Q: What are the starting sequences, and how does the binder sit on its target?

Target, the bacterial regulatory protein GemA (possibly just one domain): MSRTSMIKVIHIARRDLHLDDDTYRALLGTAVPGKTSCSDMTVNELQHVIKALEAKGFKSKPQRRSKRRMSAPSDVSLKIRAIWKTMFNEGFIRDGSDIALDRFVQRQTRIRNGGAGVSSLEWLRGDAEANFLESLKQWHIRGMKETMLAHRVRLPENPVTGDESRDYDTICSAYADAARRWIK

Starting binder, a 124-residue nanobody: QVQLQESGGGLVQAGESLRLSCAASGGTFIDYAMGWFRQAPGKEREFVASITGSDRVTYAMDFVKGRFTISRDNSKNTLYLQMNSLKPEDTAVYYCAATDDPINLNRVSAVQYWGQGTQVTVSS

Predicted starting complex, target first:
């Protein structure tokens, strides 16, 4: 990213986070000790400012590429879509559409970070995509465990510790077995 | 980010009515399914009724059907629970709850945001 592009991103972030001048200058001085203006900063220093703004909830939107550069869906993205459909079929989600999933992504990423969310699943990248997958699994696990308990089904246990299993696939298998009694 | 505040609880006689309100702030109200849960002393929190966002589809447990009516006023960012023919068994703390609209708000595990609760006490 160029120096000029980084400065533009910082100005967008200041606006989107509604930072007043005093707060903004304090953030700059914390991120880069001894400096309170972007004009005095190196490229590396500007990157630290952007990371500090991201820690405060700023999310830059990914740049769109031409159609010929669009990649196939990631393995993580495919897992997310599969879990969404499963949760819909199991009655945890009232709308299994891709549009509803995109809205859920946007709200979950906005709520978690206190800023603008990611507008659709295909724009999640790297650690954010993996983190969303794990969050979705936890939503699903909570629903499955609660439903099994409500039907007096014993939860699967870790055979070494005796604690409740934390393995997603184990819980899904136990739920699928039990749920034949109440899912149509 | 979303804050919920209940009101309208109190002490009433069996057979009387109460109307609970829940004021929501933060976020965009119509994007959320809204609902009521209750917790009696020594019991787990249980689902009572919910209403989806802009299409206002309602769900309610059998134990309150015909007696309780859930509604929302999206222009005032307010959820309501009209409770009629109250019984001593309805004595509980009543909680306003919200979740993202695609989530079925029919169990505790579905809730993203809770209110602080309002006490309803129904005497014999």
């Amino acid at each position: 990213m160029s120096r000029t592009s980084m400065i533009k991103v910082i100005h967008i972030a200041r606006r989107d986070l509604h930072l007043d001048d005093d707060t903004y200058r304090a953030l700059l001085g914390t991120a880069v000790p001894g400096k309170t203006s972007c004009s005095d900063m190196t490229v590396n220093e500007l990157q630290h400012v952007i990371k500090a703004l991201e820690a405060k909830g700023f999310k830059s939107k990914p740049q769109r590429r031409s159609k010929r550069r669009m990649s196939a869906p990631s393995d993580v993205s495919l897992k997310i879509r599969a879990i969404w459909k499963t949760m819909f079929n199991e009655g945890f989600i009232r709308d299994g559409s891709d549009i509803a999933l995109d809205r859920f992504v946007q709200r979950q990423t906005r709520i978690r970070n206190g800023g603008a969310g990611v507008s659709s699943l295909e724009w999640l990248r790297g650690d954010a995509e993996a983190n969303f997958l794990e969050s979705l699994k936890q939503w699903h696990i909570r629903g499955m465990k609660e439903t099994m308990l409500a039907h007096r089904v014993r939860l699967p246990e870790n055979p070494v510790t005796g604690d409740e299993s934390r393995d997603y696939d184990t819980i899904c298998s136990a739920y699928a077995d039990a749920a034949r009694r109440w899912i149509k | 980010q979303v804050q919920l505040q209940e009101s309208g609880g109190g002490l009433v006689q069996a057979g009387e009515s109460l109307r609970l309100s829940c004021a929501a702030s933060g976020g965009t109200f119509i994007d959320y399914a809204m609902g009521w849960f209750r917790q009696a002393p020594g019991k787990e929190r249980e689902f009572v009724a919910s209403i989806t966002g802009s299409d206002r589809v309602t769900y309610a447990m059998d134990f309150v059907k015909g007696r309780f009516t859930i509604s929302r006023d999206n222009s005032k960012n307010t959820l309501y629970l009209q409770m009629n023919s109250l019984k001593p068994e309805d004595t509980a703390v009543y909680y306003c709850a919200a979740t993202d609209d695609p989530i079925n708000l029919n169990r505790v595990s579905a809730v993203q945001y809770w209110g602080q609760g309002t006490q309803v006490t129904v005497s014999s």

A: Every structure and binding effect here is a computed estimate, with no measurement behind it. Numbering runs sequentially along each chain and follows no antibody scheme.

The nanobody grips mainly with CDR3, across a target loop (G91 to D95) and nearby helices. Binder P102 and N104 make backbone hydrogen bonds with that loop at R94 and F92. Binder D55 and D101 form salt bridges with target R94, while binder D31 and D100 do so with target R107. Binder I103 rests against target F104, and Q112 against target W139. The binder's own R107, V108 and S109 gather around target E146.

Q: What does P102I+Y113T do in CDR3?

A: It is predicted to diminish binding sharply. In the parent, meaning the best design so far, binder P102 leans on target W84 and bonds to the R94 backbone, while Y113 only grazes target I111. The variant has no reliable placement on the target. Replacing a rigid proline may reshape CDR3, but this trial cannot separate the two mutations.

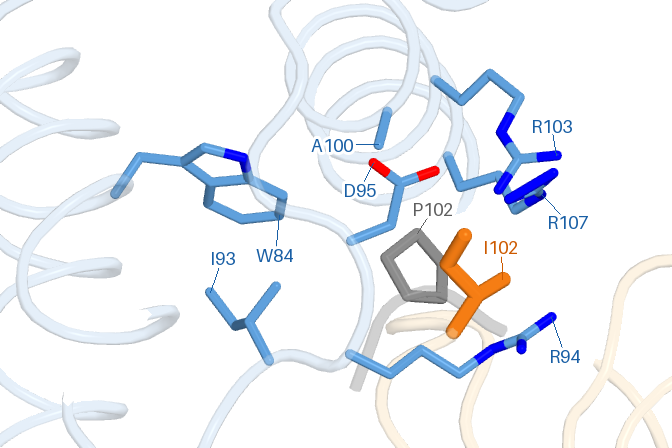
P102I overlaid on the parent's pose near target W84 and R94, with the old side chain gray, the new one orange and target residues blue. Dashes in these pictures mark polar contacts in a single prediction; some don't hold up in repeat predictions, and the text doesn't count them.

Q: What about D31T+D101F, in CDR1 and CDR3?

A: A large drop in binding is predicted, with no convincing pose. Binder D31 pairs with target R107, and D101 with target R94. Neither threonine nor phenylalanine can supply the negative charge those arginines attract, which may explain the loss. The parent stays.

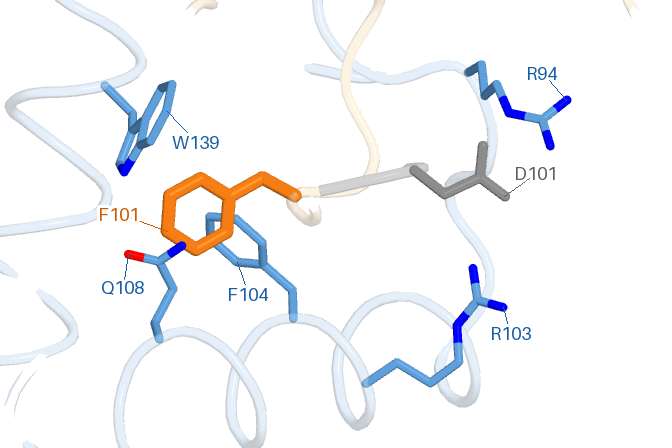
D101F overlaid on the parent's pose, with target R94, F104 and W139.

Q: How does Y32Q+S109N fare?

A: This pair is predicted to diminish binding greatly, leaving the pose uncertain. Binder Y32 in CDR1 just brushes target I111. S109 in CDR3 is more engaged, lying against target R142 and E146 and hydrogen bonding to E146 through both backbone and side chain. Asparagine might be too big there, though Y32Q could also contribute.

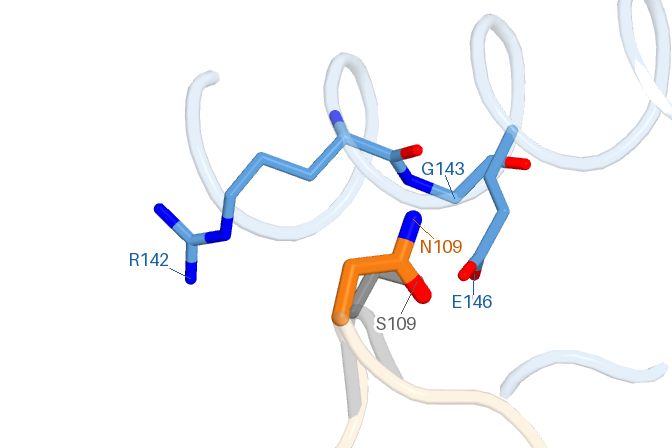
S109N overlaid on the parent's pose, beside target R142, G143 and E146.

Q: And S109Y+Y113F?

A: Predicted binding falls steeply, and no dependable pose emerges. Y113F only removes a hydroxyl from a binder residue at the edge of the interface. S109Y puts a large ring where a small serine fits against the target helix, so crowding is a plausible cause, although neither mutation is isolated.

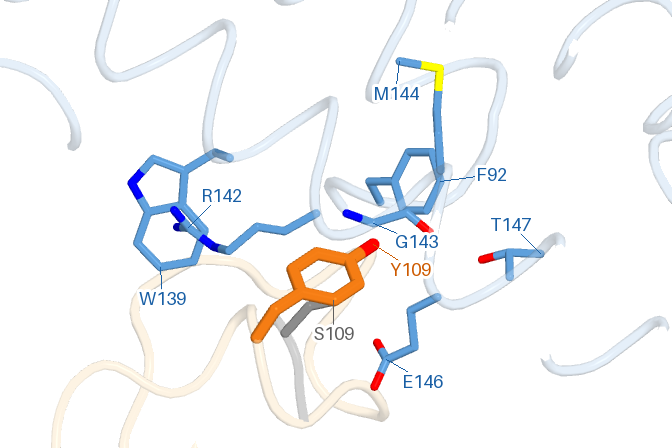
S109Y overlaid on the parent's pose, among target R142, G143, E146 and T147.

Q: What happens with D31S alone?

A: It is predicted to diminish binding severely. Serine is polar but shorter and uncharged, so it cannot reproduce the salt bridge from binder D31 to target R107, and the complex no longer takes a clear shape. Together with the threonine variant, this suggests that the CDR1 acid helps anchor the nanobody.

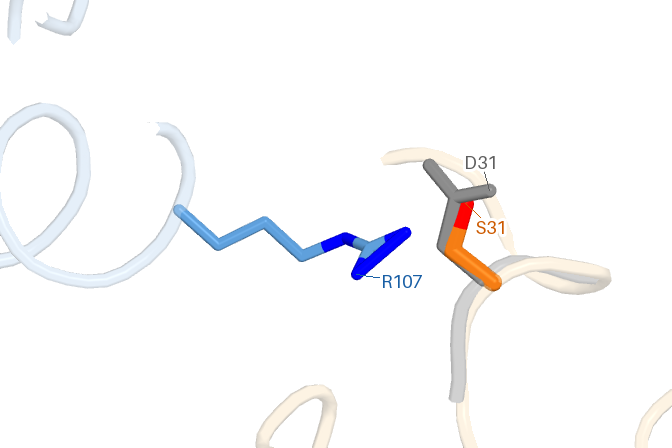
D31S overlaid on the parent's pose, next to target R107.

Q: What does T52V+S109D do?

A: The prediction is for much diminished binding, without a trustworthy pose. Binder T52 in CDR2 lies against target R94, and valine keeps its shape but drops its hydroxyl. Aspartate at binder position 109 adds size and a negative charge beside target E146. Either change could be responsible.

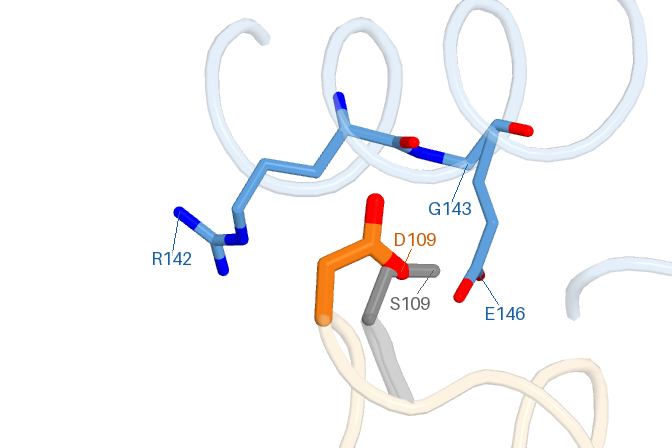
S109D overlaid on the parent's pose, near target R142 and E146.

Q: And D101V by itself?

A: This mutation is predicted to diminish binding strongly. Binder D101 holds target R94 with a salt bridge and a hydrogen bond to its backbone. Valine's hydrocarbon side chain can make neither, and the variant finds no credible pose. With the rest of CDR3 unchanged, those polar contacts seem to matter.

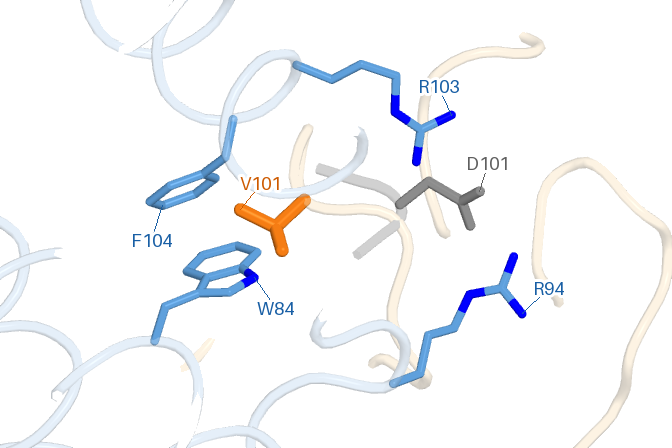
D101V overlaid on the parent's pose, with target W84, R94 and F104.

Q: How about D101E+P102A?

A: Binding is predicted to diminish a great deal, and the placement is unresolved. Glutamate keeps the charge that faces target R94 but extends its reach, while alanine removes the proline ring that meets target W84. Keeping the charge is not enough here, perhaps because the loop's geometry changes.

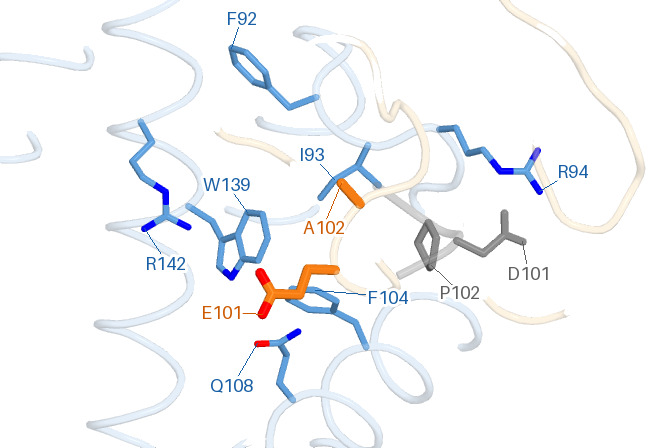
D101E+P102A overlaid on the parent's pose, near target F92, R94 and F104.

Q: What does P102G do on its own?

A: It is predicted to diminish binding heavily. The nanobody adopts a different pose, in which G102 only skims target D177 and R181, in place of proline's contacts with W84 and R94. Glycine allows many more backbone shapes, so CDR3 may no longer favor its original arrangement.

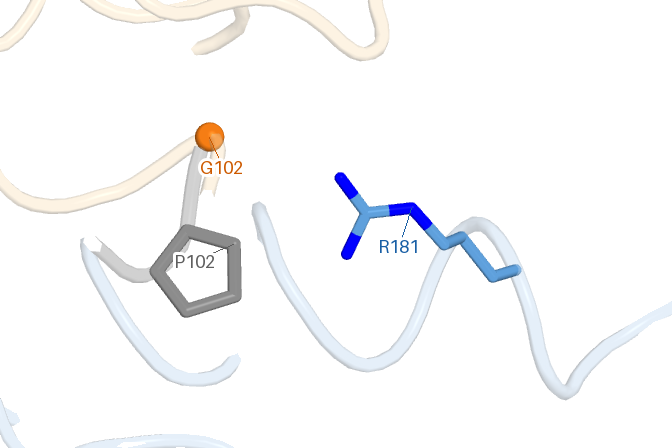
P102G near target R181, with the parent overlaid on the variant's pose.

Q: How does S109E fare alone?

A: Sharply diminished binding is predicted, with no firm pose, so the starting design remains the parent. Binder S109 sits against target R142 and hydrogen bonds to E146. Glutamate is longer and would bring a negative charge up to that acidic residue. Repulsion may contribute, but the neutral replacements also appear in poorly scoring variants, so size is the likelier common factor.

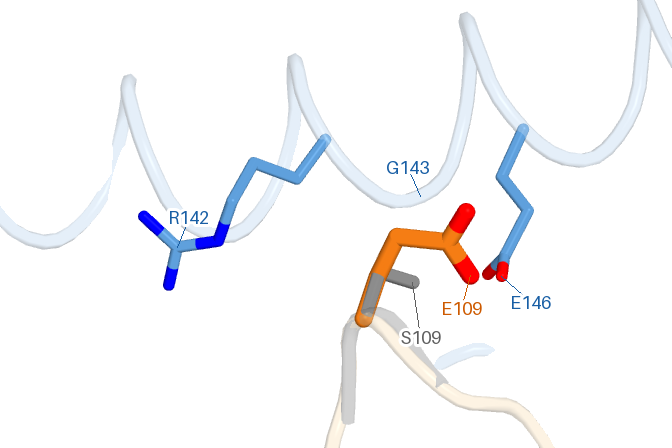
S109E overlaid on the parent's pose, beside target R142, G143 and E146.

Q: What if the trial combines D101V+P102G?

A: Together they are predicted to boost binding, and this design becomes the parent. Binder V101 now rests against target R107, giving up the aspartate's bonds to R94, while G102 keeps the backbone hydrogen bond with R94. Binder D55 also loses its salt bridge to R94.

Each mutation alone is strongly unfavorable in the predictions, so the benefit belongs to the pair. One reading is that glycine lets the loop bend so that valine can reach the hydrocarbon stretch of the target's R107 side chain.

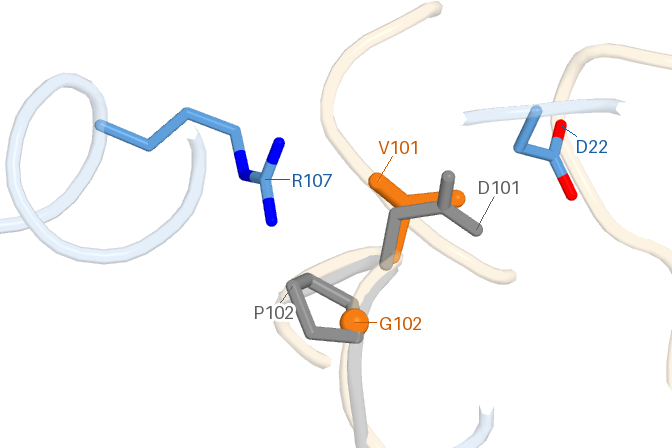
D101V+P102G with target D22 and R107, the earlier binder overlaid on the variant's pose.

Q: What does V101D+A110G do to this parent?

A: It is predicted to diminish binding substantially, so the parent stays. The pose changes: binder D101 forms a salt bridge with target R154 and a hydrogen bond to the R181 backbone, replacing valine's contact with target R107. Binder A110 lightly touches target W139, whereas G110 has no lasting contact. The shift resembles that of P102G alone, suggesting that G102 needs a suitable neighbor, though A110G may play a part.

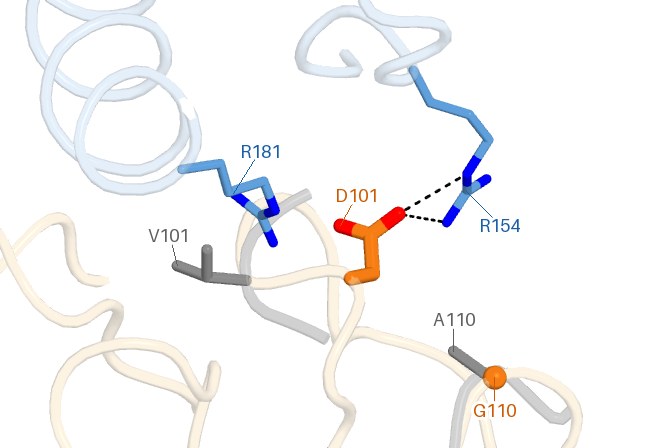
V101D+A110G with target R154 and R181, the parent overlaid on the variant's pose.

Q: How does R56G in CDR2 fare?

A: A boost in binding is predicted, and the mutation is carried forward. Binder R56 places a positive charge close to target R94, itself positive. Glycine makes no persistent contact, but neighboring binder D55 regains its salt bridge with R94. Removing the repulsion probably lets that pair form.

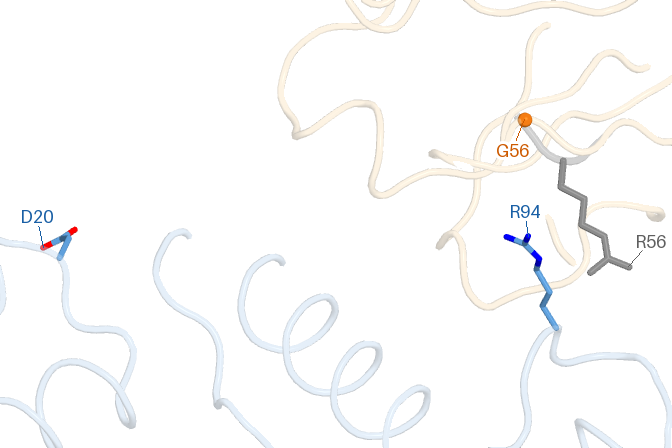
R56G, shown with target D20 and R94.

Q: And V101E+R107P, both in the binder's CDR3?

A: These are predicted to diminish binding drastically, with no reliable pose. Glutamate replaces the valine that lies against target R107. Proline removes the long binder arginine that reaches target F92 and E146, and it restricts the backbone. Either could disrupt the loop, and the parent is kept.

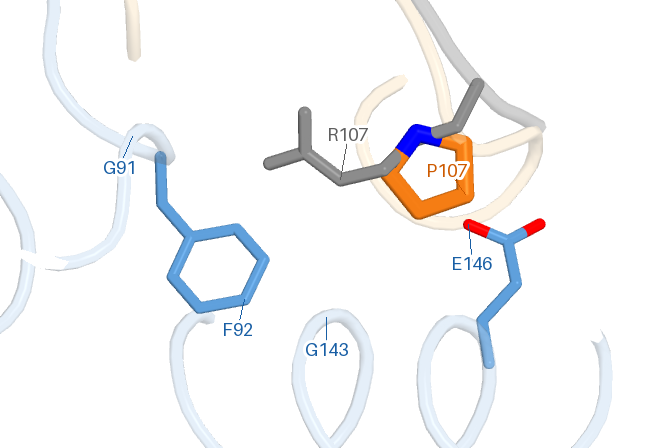
Binder R107P overlaid on the parent's pose, near target F92 and E146.

Q: What comes of V57W+S109K?

A: Predicted binding is greatly diminished, and the nanobody has no settled position. Binder V57 in CDR2 hardly reaches target R94, and tryptophan adds much bulk there. Lysine at 109 could in principle pair with target E146, but it is long and brings positive charge near target R142. Every replacement tried for S109 is larger than serine, which fits a shortage of room, though V57W clouds this case.

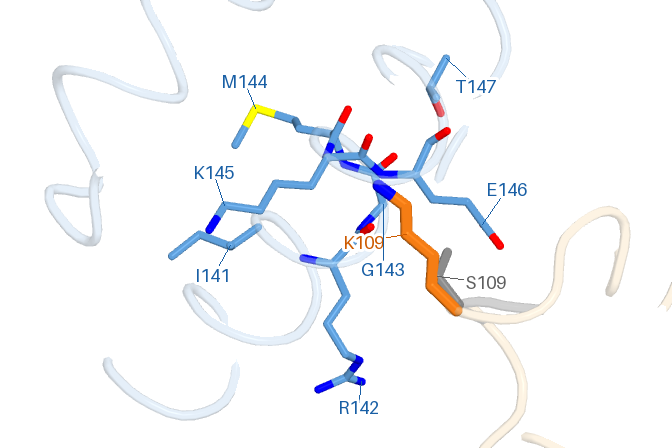
S109K overlaid on the parent's pose, among target R142, K145 and E146.

Q: What does D55Q do?

A: It is predicted to diminish binding, though less steeply than the previous trial. The salt bridge from binder D55 to target R94 disappears, and neutral glutamine finds no stable contact to replace it. This suggests that the CDR2 acid is useful, so the parent keeps it.

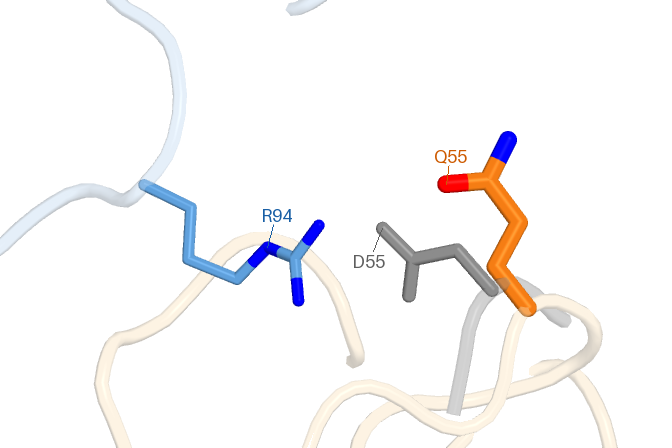
D55Q, shown with target R94.

Q: How about T52S+D100Q?

A: A large loss of binding is predicted. Binder S52 lacks threonine's methyl group and no longer holds against target R94. In this parent, binder D100 lies against target F104 and R107, forms a salt bridge with that arginine and hydrogen bonds to Q108. Glutamine keeps only the F104 contact. Binder N104 gains a contact with target I93, but that apparently does not compensate. The lost charge pair is a likely factor, though the two mutations are not separated.

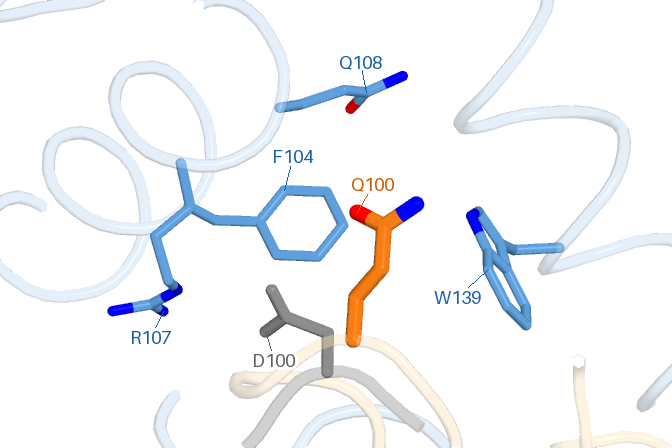
D100Q, shown with target F104, R107 and Q108.

Q: And I103F+Q112M in CDR3?

A: The pair is predicted to boost binding and becomes the parent. Binder I103 already meets target F104 and W139, and the larger phenylalanine keeps both while reaching I93. Binder Q112 by now only brushes target W139, whereas methionine settles against it. Both changes plausibly cover this hydrophobic patch better, but neither can be credited alone.

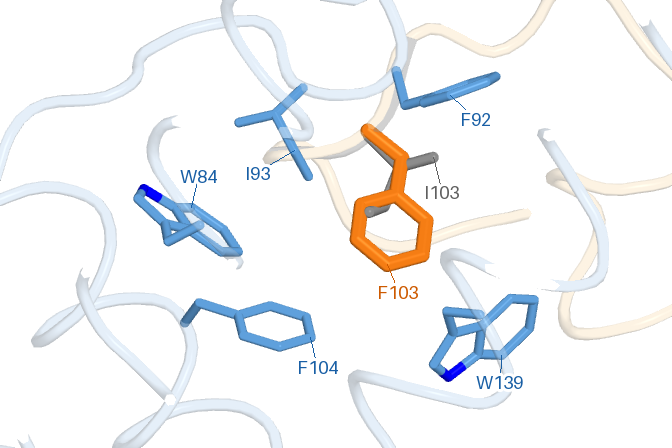
I103F, shown with target I93, F104 and W139.

Q: Which design is best overall?

A: The one carrying R56G+D101V+P102G+I103F+Q112M. It is predicted to bind far better than the start, with a confidently modelled interface.

Its sequence: QVQLQESGGGLVQAGESLRLSCAASGGTFIDYAMGWFRQAPGKEREFVASITGSDGVTYAMDFVKGRFTISRDNSKNTLYLQMNSLKPEDTAVYYCAATDVGFNLNRVSAVMYWGQGTQVTVSS

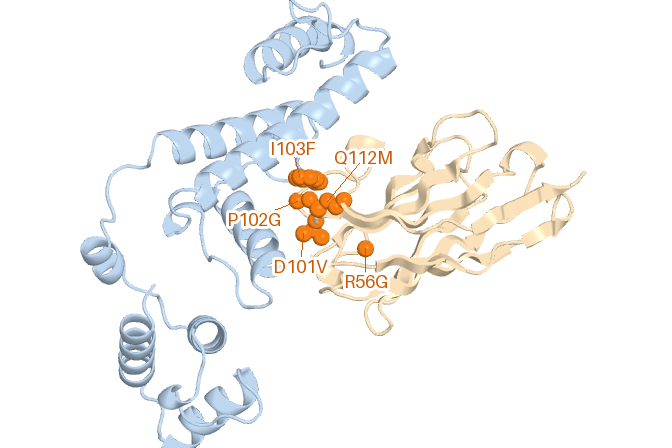
The final complex, with the target pale blue, the binder pale orange and side chains that differ from the start as orange spheres.

Q: So what does this target want from a binder?

A: The predictions favor acids facing the target's arginines. Binder D100 pairs with target R107, and D31 rests on that arginine while forming its final salt bridge with R110. Binder D55 is favored over glutamine, although its bridge to target R94 is not seen in the final model.

They also favor a CDR3 that bonds to the target loop's backbone through G102 and N104, with V101 and G102 adopted together. Hydrophobic side chains at binder 103 and 112 suit the patch of target I93, F104 and W139. Around target E146, the favored arrangement is a salt bridge from binder R107, with hydrogen bonds from V108 and a small S109.

The changes to avoid, on these predictions, are a positive charge at binder 56 near target R94, a larger side chain at 109, removal of the anchoring acids, and altering 101 or 102 without regard to the other.